# Variants of a minibinder against RsfS

The target is the bacterial ribosomal silencing factor RsfS.

Target sequence: MTANEIALTAVKALDSKKGQDIKCLETGHLTTLADYFVLCTATSTTQIKALADVCEKALKDAGEPPHHVEGHRGGTWILLDFSSVVVHIFNEEAREFYDLERLWSDAAPVDLSGVLTEN

Starting binder sequence: SLRDKIYAIKDAAKKLAAVHEAAAEGDEDEGSPLSPANLGPLLYTAKSQVDIFRKRLKSLSDERERRDVERIIKLLEEIIEKVESQ

A model of the two together, with the target as the first chain:
Amino acid sequence: MTANEIALTAVKALDSKKGQDIKCLETGHLTTLADYFVLCTATSTTQIKALADVCEKALKDAGEPPHHVEGHRGGTWILLDFSSVVVHIFNEEAREFYDLERLWSDAAPVDLSGVLTEN
Amino acid sequence: SLRDKIYAIKDAAKKLAAVHEAAAEGDEDEGSPLSPANLGPLLYTAKSQVDIFRKRLKSLSDERERRDVERIIKLLEEIIEKVESQ
Repeated sequence: MTANEIALTAVKALDSKKGQDIKCLETGHLTTLADYFVLCTATSTTQIKALADVCEKALKDAGEPPHHVEGHRGGTWILLDFSSVVVHIFNEEAREFYDLERLWSDAAPVDLSGVLTEN
Repeated sequence: SLRDKIYAIKDAAKKLAAVHEAAAEGDEDEGSPLSPANLGPLLYTAKSQVDIFRKRLKSLSDERERRDVERIIKLLEEIIEKVESQ
């Protein structure tokens, strides 16, 4: 799969499980570590793990299992590393506290209007 | 602006140091943004910022800006190494 296809598959999976405030950022021109970052907010500790699991399963079923998973036990910030795409799932407090969008303010947002269902 | 990014990185470095300190003290404060469980994702974020600043450094011509960026890279790399050595 291309990096774009991986990113959009991750977005669709998170959306299917009612992930909130889903963003996708083009990062390939800024860092060699990833071409896209996907951001998502969960409303509970149970949902953050469910979002990570549905995202991991969707990409694994497409032949793109994650290279690394970080933070799964903690319940406030889970990172799924698919090499060219990195998915960040936060609870509301951690999303605001770490404010990754500020760190990545130079990254161009990907238009998700054709991908996201109405939330 | 470069100044805004430097401030954001200094803030991220403080958060990384705080999370590492909590982990070293054995604190298990579930649900907190400072939870030691966030160390992994935060480490990844710090490494990505080092990569960005190294690339930015190649194109900077102003000596004061270059020194500021070099100091931030060094700060981040020292914290990353300390955390990874556990």

Every structure and outcome described here comes from computation, and none has been measured.

## 1. K15E

Q: In the starting design, which is the first reference, binder K15 on helix 1 lies against target F97 and Y98 and hydrogen-bonds to the F97 backbone. What does K15E do?

A: The variant is predicted to bind worse and is set aside. It cannot be placed reliably on the target. Glutamate is shorter than lysine and cannot donate the same hydrogen bond, which may explain the loss.

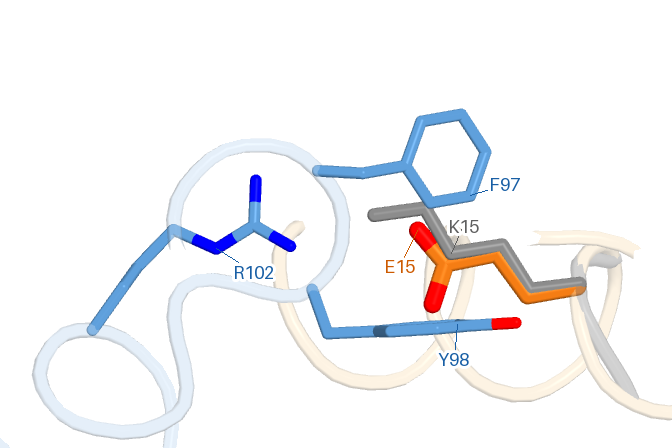
K15E beside target F97, Y98 and R102, with the old side chain gray, the new one orange and target residues blue. Here and below, any dashes link polar atoms that lie close in one sampled model; a bond that most other predictions lack is treated as absent in the text.

## 2. L34K and S48V

Q: Binder loop residue L34 touches target F97, while S48 on helix 2 touches target W104. How do L34K and S48V fare together?

A: They outperform the reference in silico by a wide margin, and both are carried forward. K34 still meets F97, and V48 contacts target T31, L33, F37 and W104. That tryptophan also gains contacts with binder T45 and Q49 while losing I52. Valine probably suits this largely nonpolar patch better than serine, though the pair does not separate the edits.

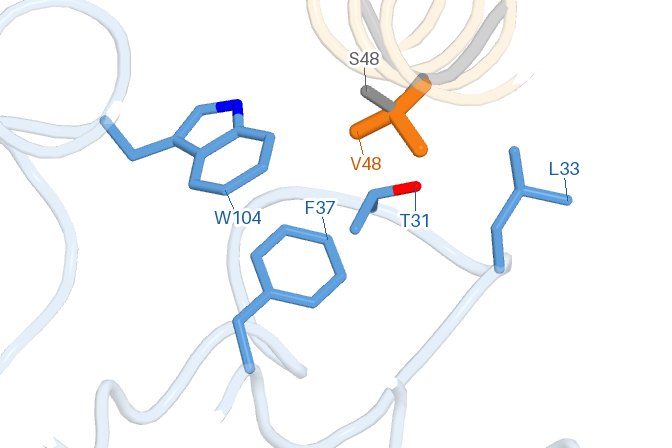
S48V among target T31, L33, F37 and W104.

## 3. P41S

Q: P41, on binder helix 2, nestles against target E70, G71, W77 and L79. What follows from P41S?

A: Predicted binding is far worse, so proline stays. No dependable bound arrangement emerges. The proline ring likely supplies a compact nonpolar surface that a small, polar serine cannot replace.

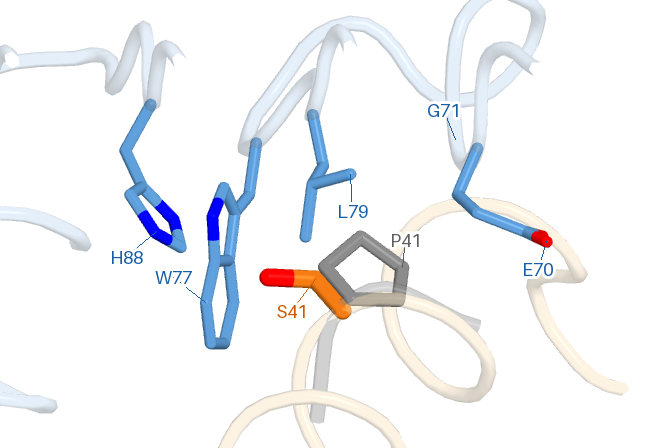
P41S, overlaid on the reference pose, with target E70, G71, W77, L79 and H88.

## 4. P33L and D51Y

Q: Binder loop residue P33 touches target E93, A94 and F97, and its backbone hydrogen-bonds to Y98. On helix 2, D51 hydrogen-bonds to target T31 and T32 and contacts L33. What happens with P33L and D51Y?

A: This pair underperforms badly in silico and is dropped. Its position on the target is uncertain. Leucine may loosen the binder loop, and tyrosine may be too bulky for the aspartate's hydrogen-bonding site; either could be responsible.

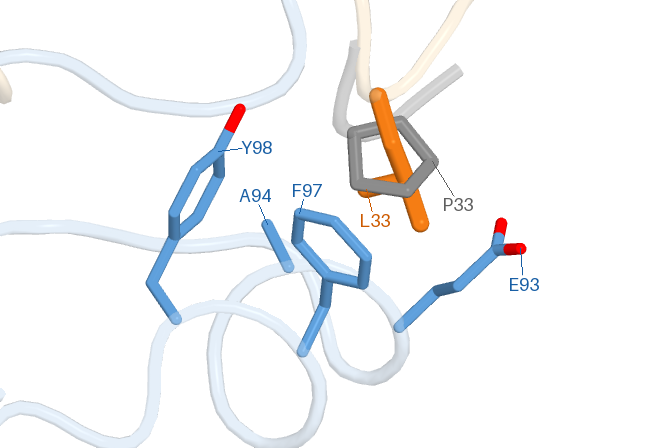
P33L near target E93, A94, F97 and Y98.

## 5. I9F

Q: I9, on binder helix 1, rests against target L103. Does I9F change the picture?

A: The variant is predicted to bind about as well as the reference, which keeps I9. Phenylalanine also touches L103, as binder A12 now does. The site seems to accept either hydrophobic side chain without rewarding the larger.

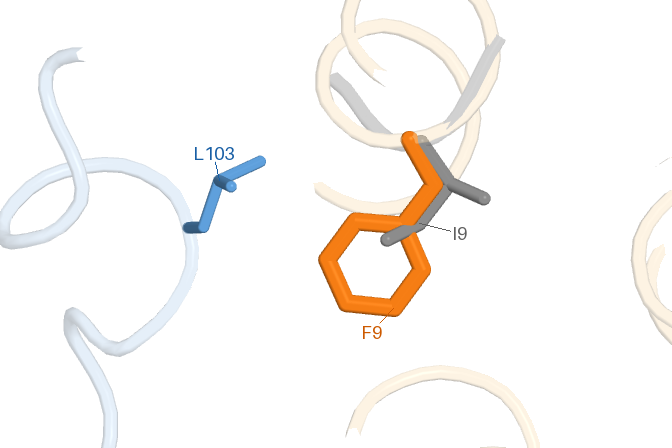
I9F next to target L103.

## 6. N38W and T45V

Q: On binder helix 2, N38 hydrogen-bonds to target T76 and leans on W77, while T45 touches target W104. What is the effect of N38W with T45V?

A: The variant underperforms in silico, and neither edit is kept. V45 reaches target W77, L100 and W104. W38 retains W77 but lacks the bond to T76, and binder P33 loses its hold on target E93, F97 and Y98. Those losses plausibly outweigh the added packing.

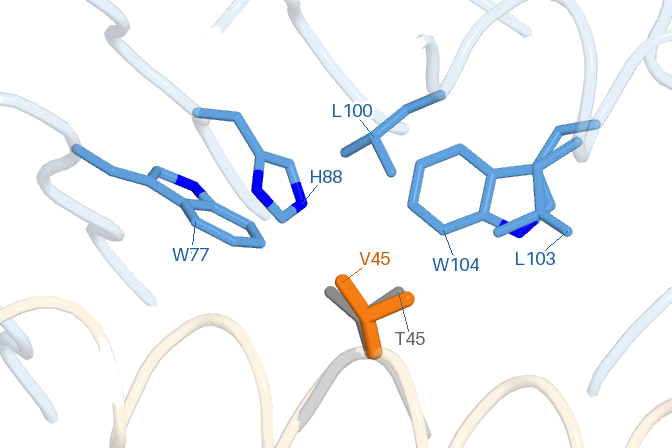
T45V with target W77, H88, L100, L103 and W104.

## 7. P33N and V48S

Q: Binder P33 sits against target E93, A94 and F97, with a backbone bond to Y98. Binder V48 contacts target T31, L33, F37 and W104. Where do P33N and V48S leave the design?

A: It is predicted to bind far worse, so the reference stands. There is no trustworthy pose from which to read new contacts. Both edits put polar groups against largely nonpolar surfaces, a likely cost that cannot be divided between them.

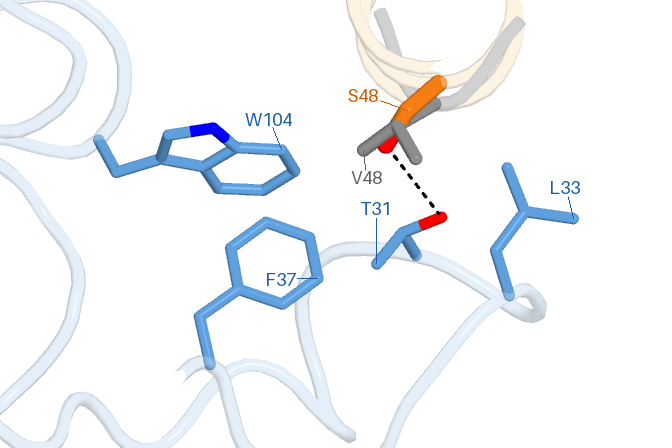
V48S beside target T31, L33, F37 and W104.

## 8. K34L and T45V

Q: Binder K34 lies on target F97, and binder T45 on target W104. How does K34L combined with T45V compare?

A: The combination is predicted to bind better and becomes the reference. L34 keeps the F97 contact, V45 meets target W77, L100 and W104, and binder Y44 picks up target F37. Replacing threonine's hydroxyl with a methyl should suit these hydrophobic neighbors. However, T45V also appears in variant 6, so the accompanying edit evidently matters.

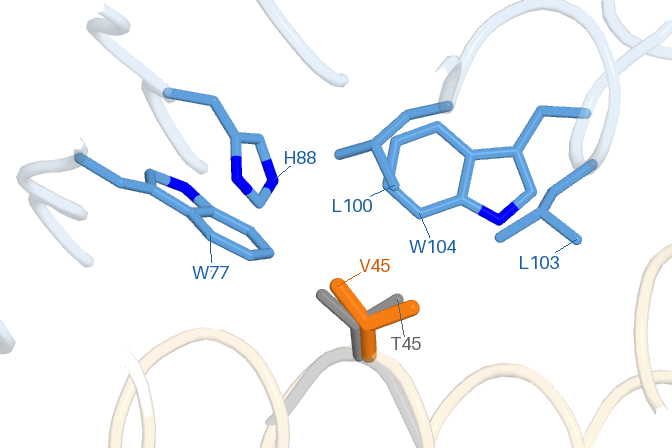
T45V among target W77, H88, L100, L103 and W104.

## 9. A37S

Q: A37, early in binder helix 2, only grazes target G71 and G74. What comes of A37S?

A: Predicted binding is essentially unchanged, and alanine is retained. Serine brushes the same glycines and target T76. With so little contact, an added hydroxyl apparently matters little.

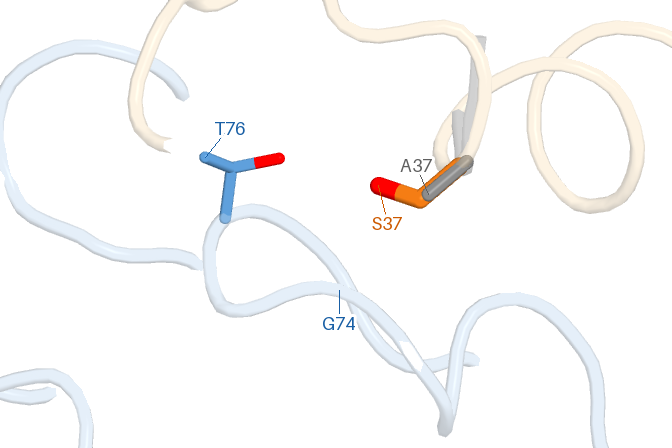
A37S near target G74 and T76.

## 10. V19R

Q: V19, on binder helix 1, makes glancing contact with target Y98. How does V19R perform?

A: It underperforms in silico and is discarded. Arginine finds no lasting partner on the target, while binder K5 trades packing against target D106 for a hydrogen bond to S105. These small shifts do not clearly explain the result.

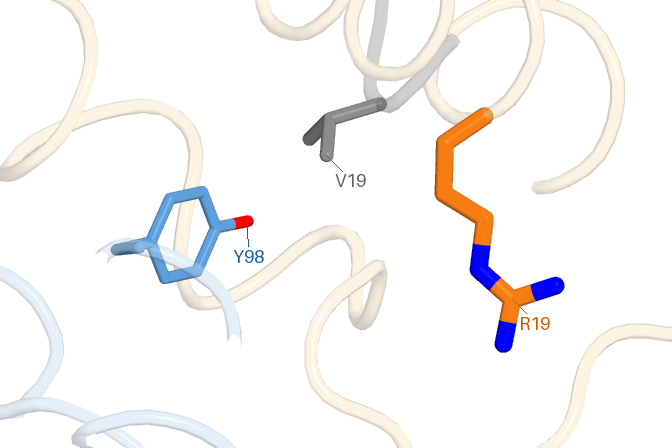
V19R beside target Y98.

## 11. S32A and V48S

Q: Binder loop residue S32 skims target T76, while V48 on helix 2 engages target T31, L33, F37 and W104. What do S32A and V48S do?

A: Together they are predicted to bind worse, leaving the reference in place. A32 still skims T76, but S48 has only faint contact with its patch, and binder V45 and Q49 lose their interactions with target W104. The contacts point to V48S as the likelier cause, without isolating it. A new salt bridge from binder R56 to target D106 seems insufficient to compensate.

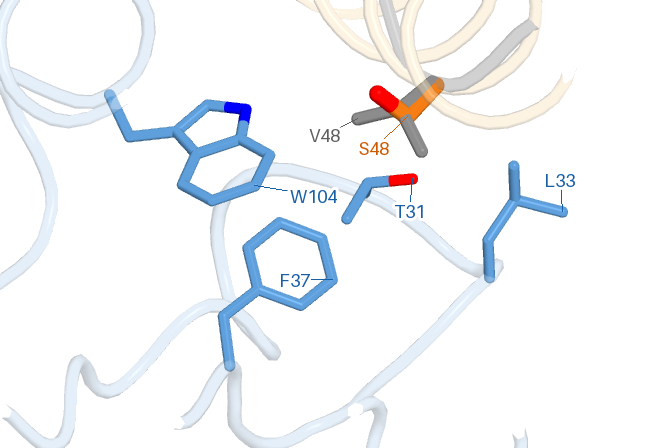
V48S with target T31, L33, F37 and W104.

## 12. K5H and Q49W

Q: K5, on binder helix 1, forms a salt bridge with target D106. Q49, on helix 2, hydrogen-bonds to target W104. What results from K5H and Q49W?

A: The variant heavily underperforms in silico and is not adopted. H5 touches and hydrogen-bonds to D106 without a salt bridge. W49 lies against target L103 and W104 without a hydrogen bond. Losing either original polar interaction could matter, as could the bulk of tryptophan.

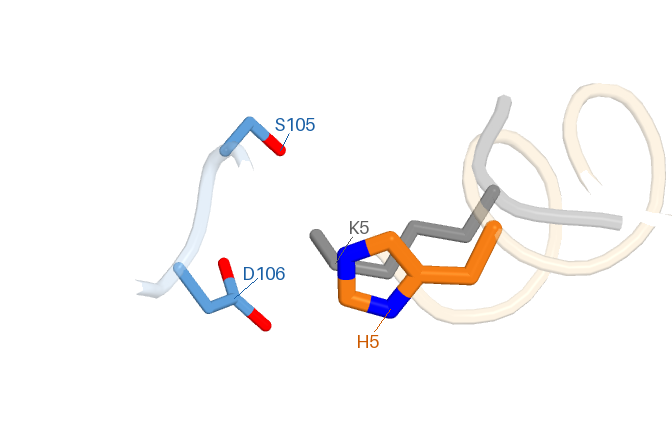
K5H next to target S105 and D106.

## 13. K5R and L42P

Q: Binder K5 pairs with target D106, and L42 on helix 2 presses against target W77 and Y98. How do K5R and L42P affect the design?

A: Binding is predicted to be far worse, and both edits are dropped. R5 preserves the salt bridge and hydrogen-bonds to target S105, and P42 still meets W77 and Y98. However, binder N38 loses target W77, and binder V48 loses target W104. Since proline lacks a backbone NH, a second one directly after P41 may distort helix 2.

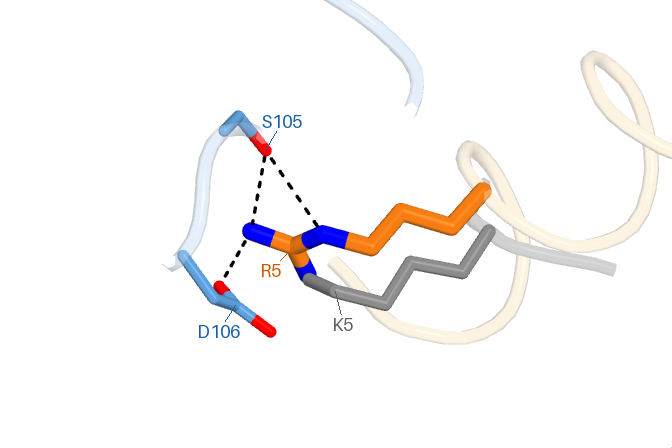
K5R next to target S105 and D106.

## 14. L34S and K55L

Q: Binder L34 covers target F97, and K55 on helix 2 lies along target L30. What is expected of L34S with K55L?

A: The pair underperforms in silico, so the reference is unchanged. S34 only brushes target F97 and Y98, and L55 contacts target T31 in place of L30. Reduced cover of the F97 ring is a plausible cause, though the shift at binder position 55 may contribute.

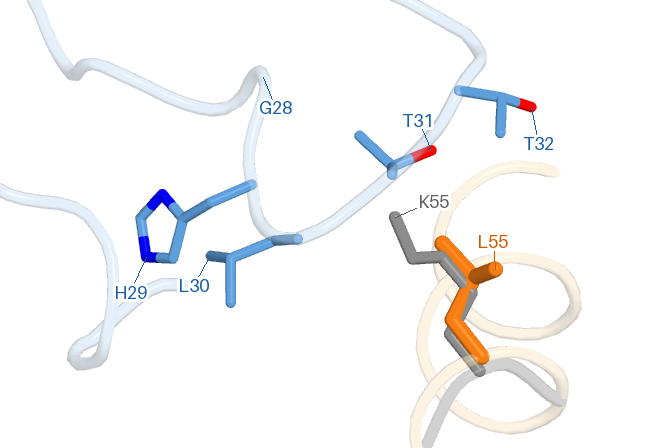
K55L with target G28, H29, L30, T31 and T32.

## 15. A12L

Q: A12, on binder helix 1, sits against target L103. What does A12L bring?

A: This variant outperforms the reference in silico and takes its place. Leucine makes only light contact with L103, and binder K5 stops packing against target D106 while keeping its salt bridge. The contacts do not account for the gain.

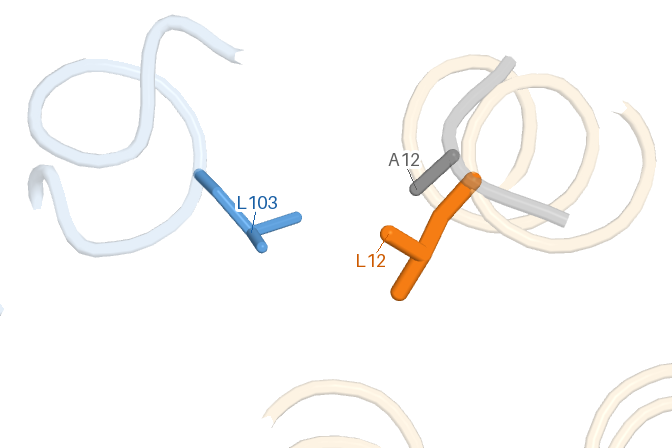
A12L beside target L103.

## 16. K15R and V45G

Q: Binder K15 contacts target F97 and Y98 and bonds to the F97 backbone. Binder V45 touches target W77, L100 and W104. How do K15R and V45G fare?

A: The variant is predicted to bind far worse and is set aside. Arginine reproduces lysine's contacts, whereas glycine holds none. Binder Y44 gains target H88, and binder D51 loses target L33. V45G is the likelier cause, since it removes hydrophobic packing and can destabilize a helix, but it is not tested alone.

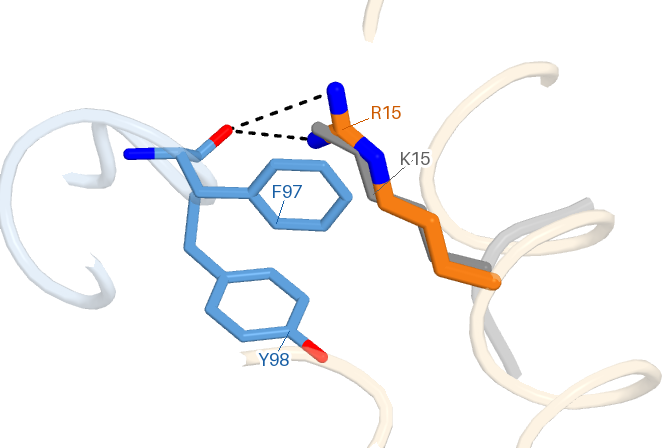
K15R near target F97 and Y98.

## 17. I9V and L42F

Q: Binder I9 now only grazes target L103, while binder L42 rests on target W77 and Y98. What happens with I9V and L42F?

A: In silico the pair underperforms, and neither edit is retained. V9 and F42 keep the same partners, but binder K15 loses target Y98, even as binder K5 regains packing with target D106. The larger ring may crowd the area around Y98, although an effect of I9V cannot be excluded.

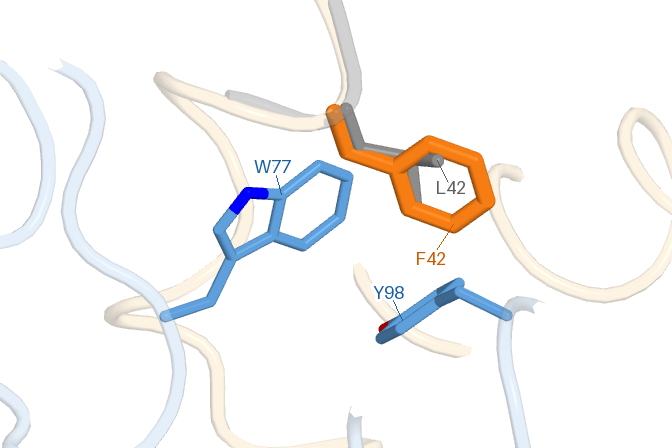
L42F with target W77 and Y98.

## 18. V48M

Q: Binder V48 fits among target T31, L33, F37 and W104. What does V48M do on its own?

A: It is predicted to bind worse, so valine stays. Methionine keeps T31, L33 and F37 but loses W104. Binder Y44 shifts from target F37 to D81, and binder D51 no longer packs against target T31. Hydrophobicity alone appears insufficient here, and valine's compact, branched shape probably fits better.

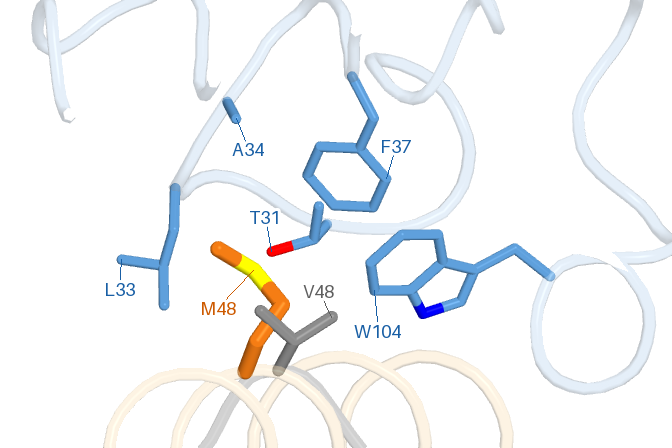
V48M among target T31, L33, A34, F37 and W104.

## The final design and what RsfS favors

The best design overall is variant 15, which carries A12L, T45V and S48V and is predicted to bind far better than the start, with a confidently modelled interface.

Final binder sequence: SLRDKIYAIKDLAKKLAAVHEAAAEGDEDEGSPLSPANLGPLLYVAKVQVDIFRKRLKSLSDERERRDVERIIKLLEEIIEKVESQ

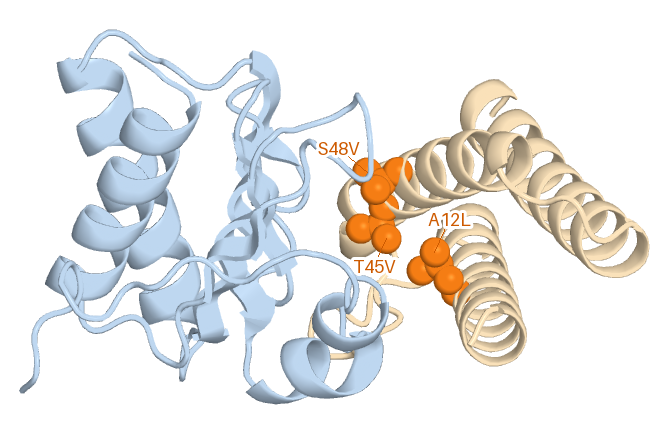
The final complex, with the target pale blue, the binder pale orange and side chains that differ from the start as orange spheres.

The predictions favor compact nonpolar side chains along binder helix 2. P41, L42, V45 and V48 cover a target surface that includes L33, F37, W77, L79, Y98, L100 and W104, with binder Y44 alongside. In the binder loop, P33 and a hydrophobic L34 cover target F97. Leucine is preferred to alanine at binder position 12, for unclear reasons.

Around this core, the favored designs keep their polar links: binder K5 to target D106, K15 to the target F97 backbone, N38 to target T76, Q49 to target W104, and D51 to target T31 and T32. Binder positions 9 and 37 tolerate phenylalanine and serine, respectively.

Single edits argue against glutamate at binder position 15, arginine at 19, serine at 41 and methionine at 48. With less certainty, paired edits suggest that the predictions also disfavor replacing P33, serine at 34 or 48, proline or phenylalanine at 42, glycine at 45, and large aromatics in place of the hydrogen-bonding residues at 38, 49 and 51.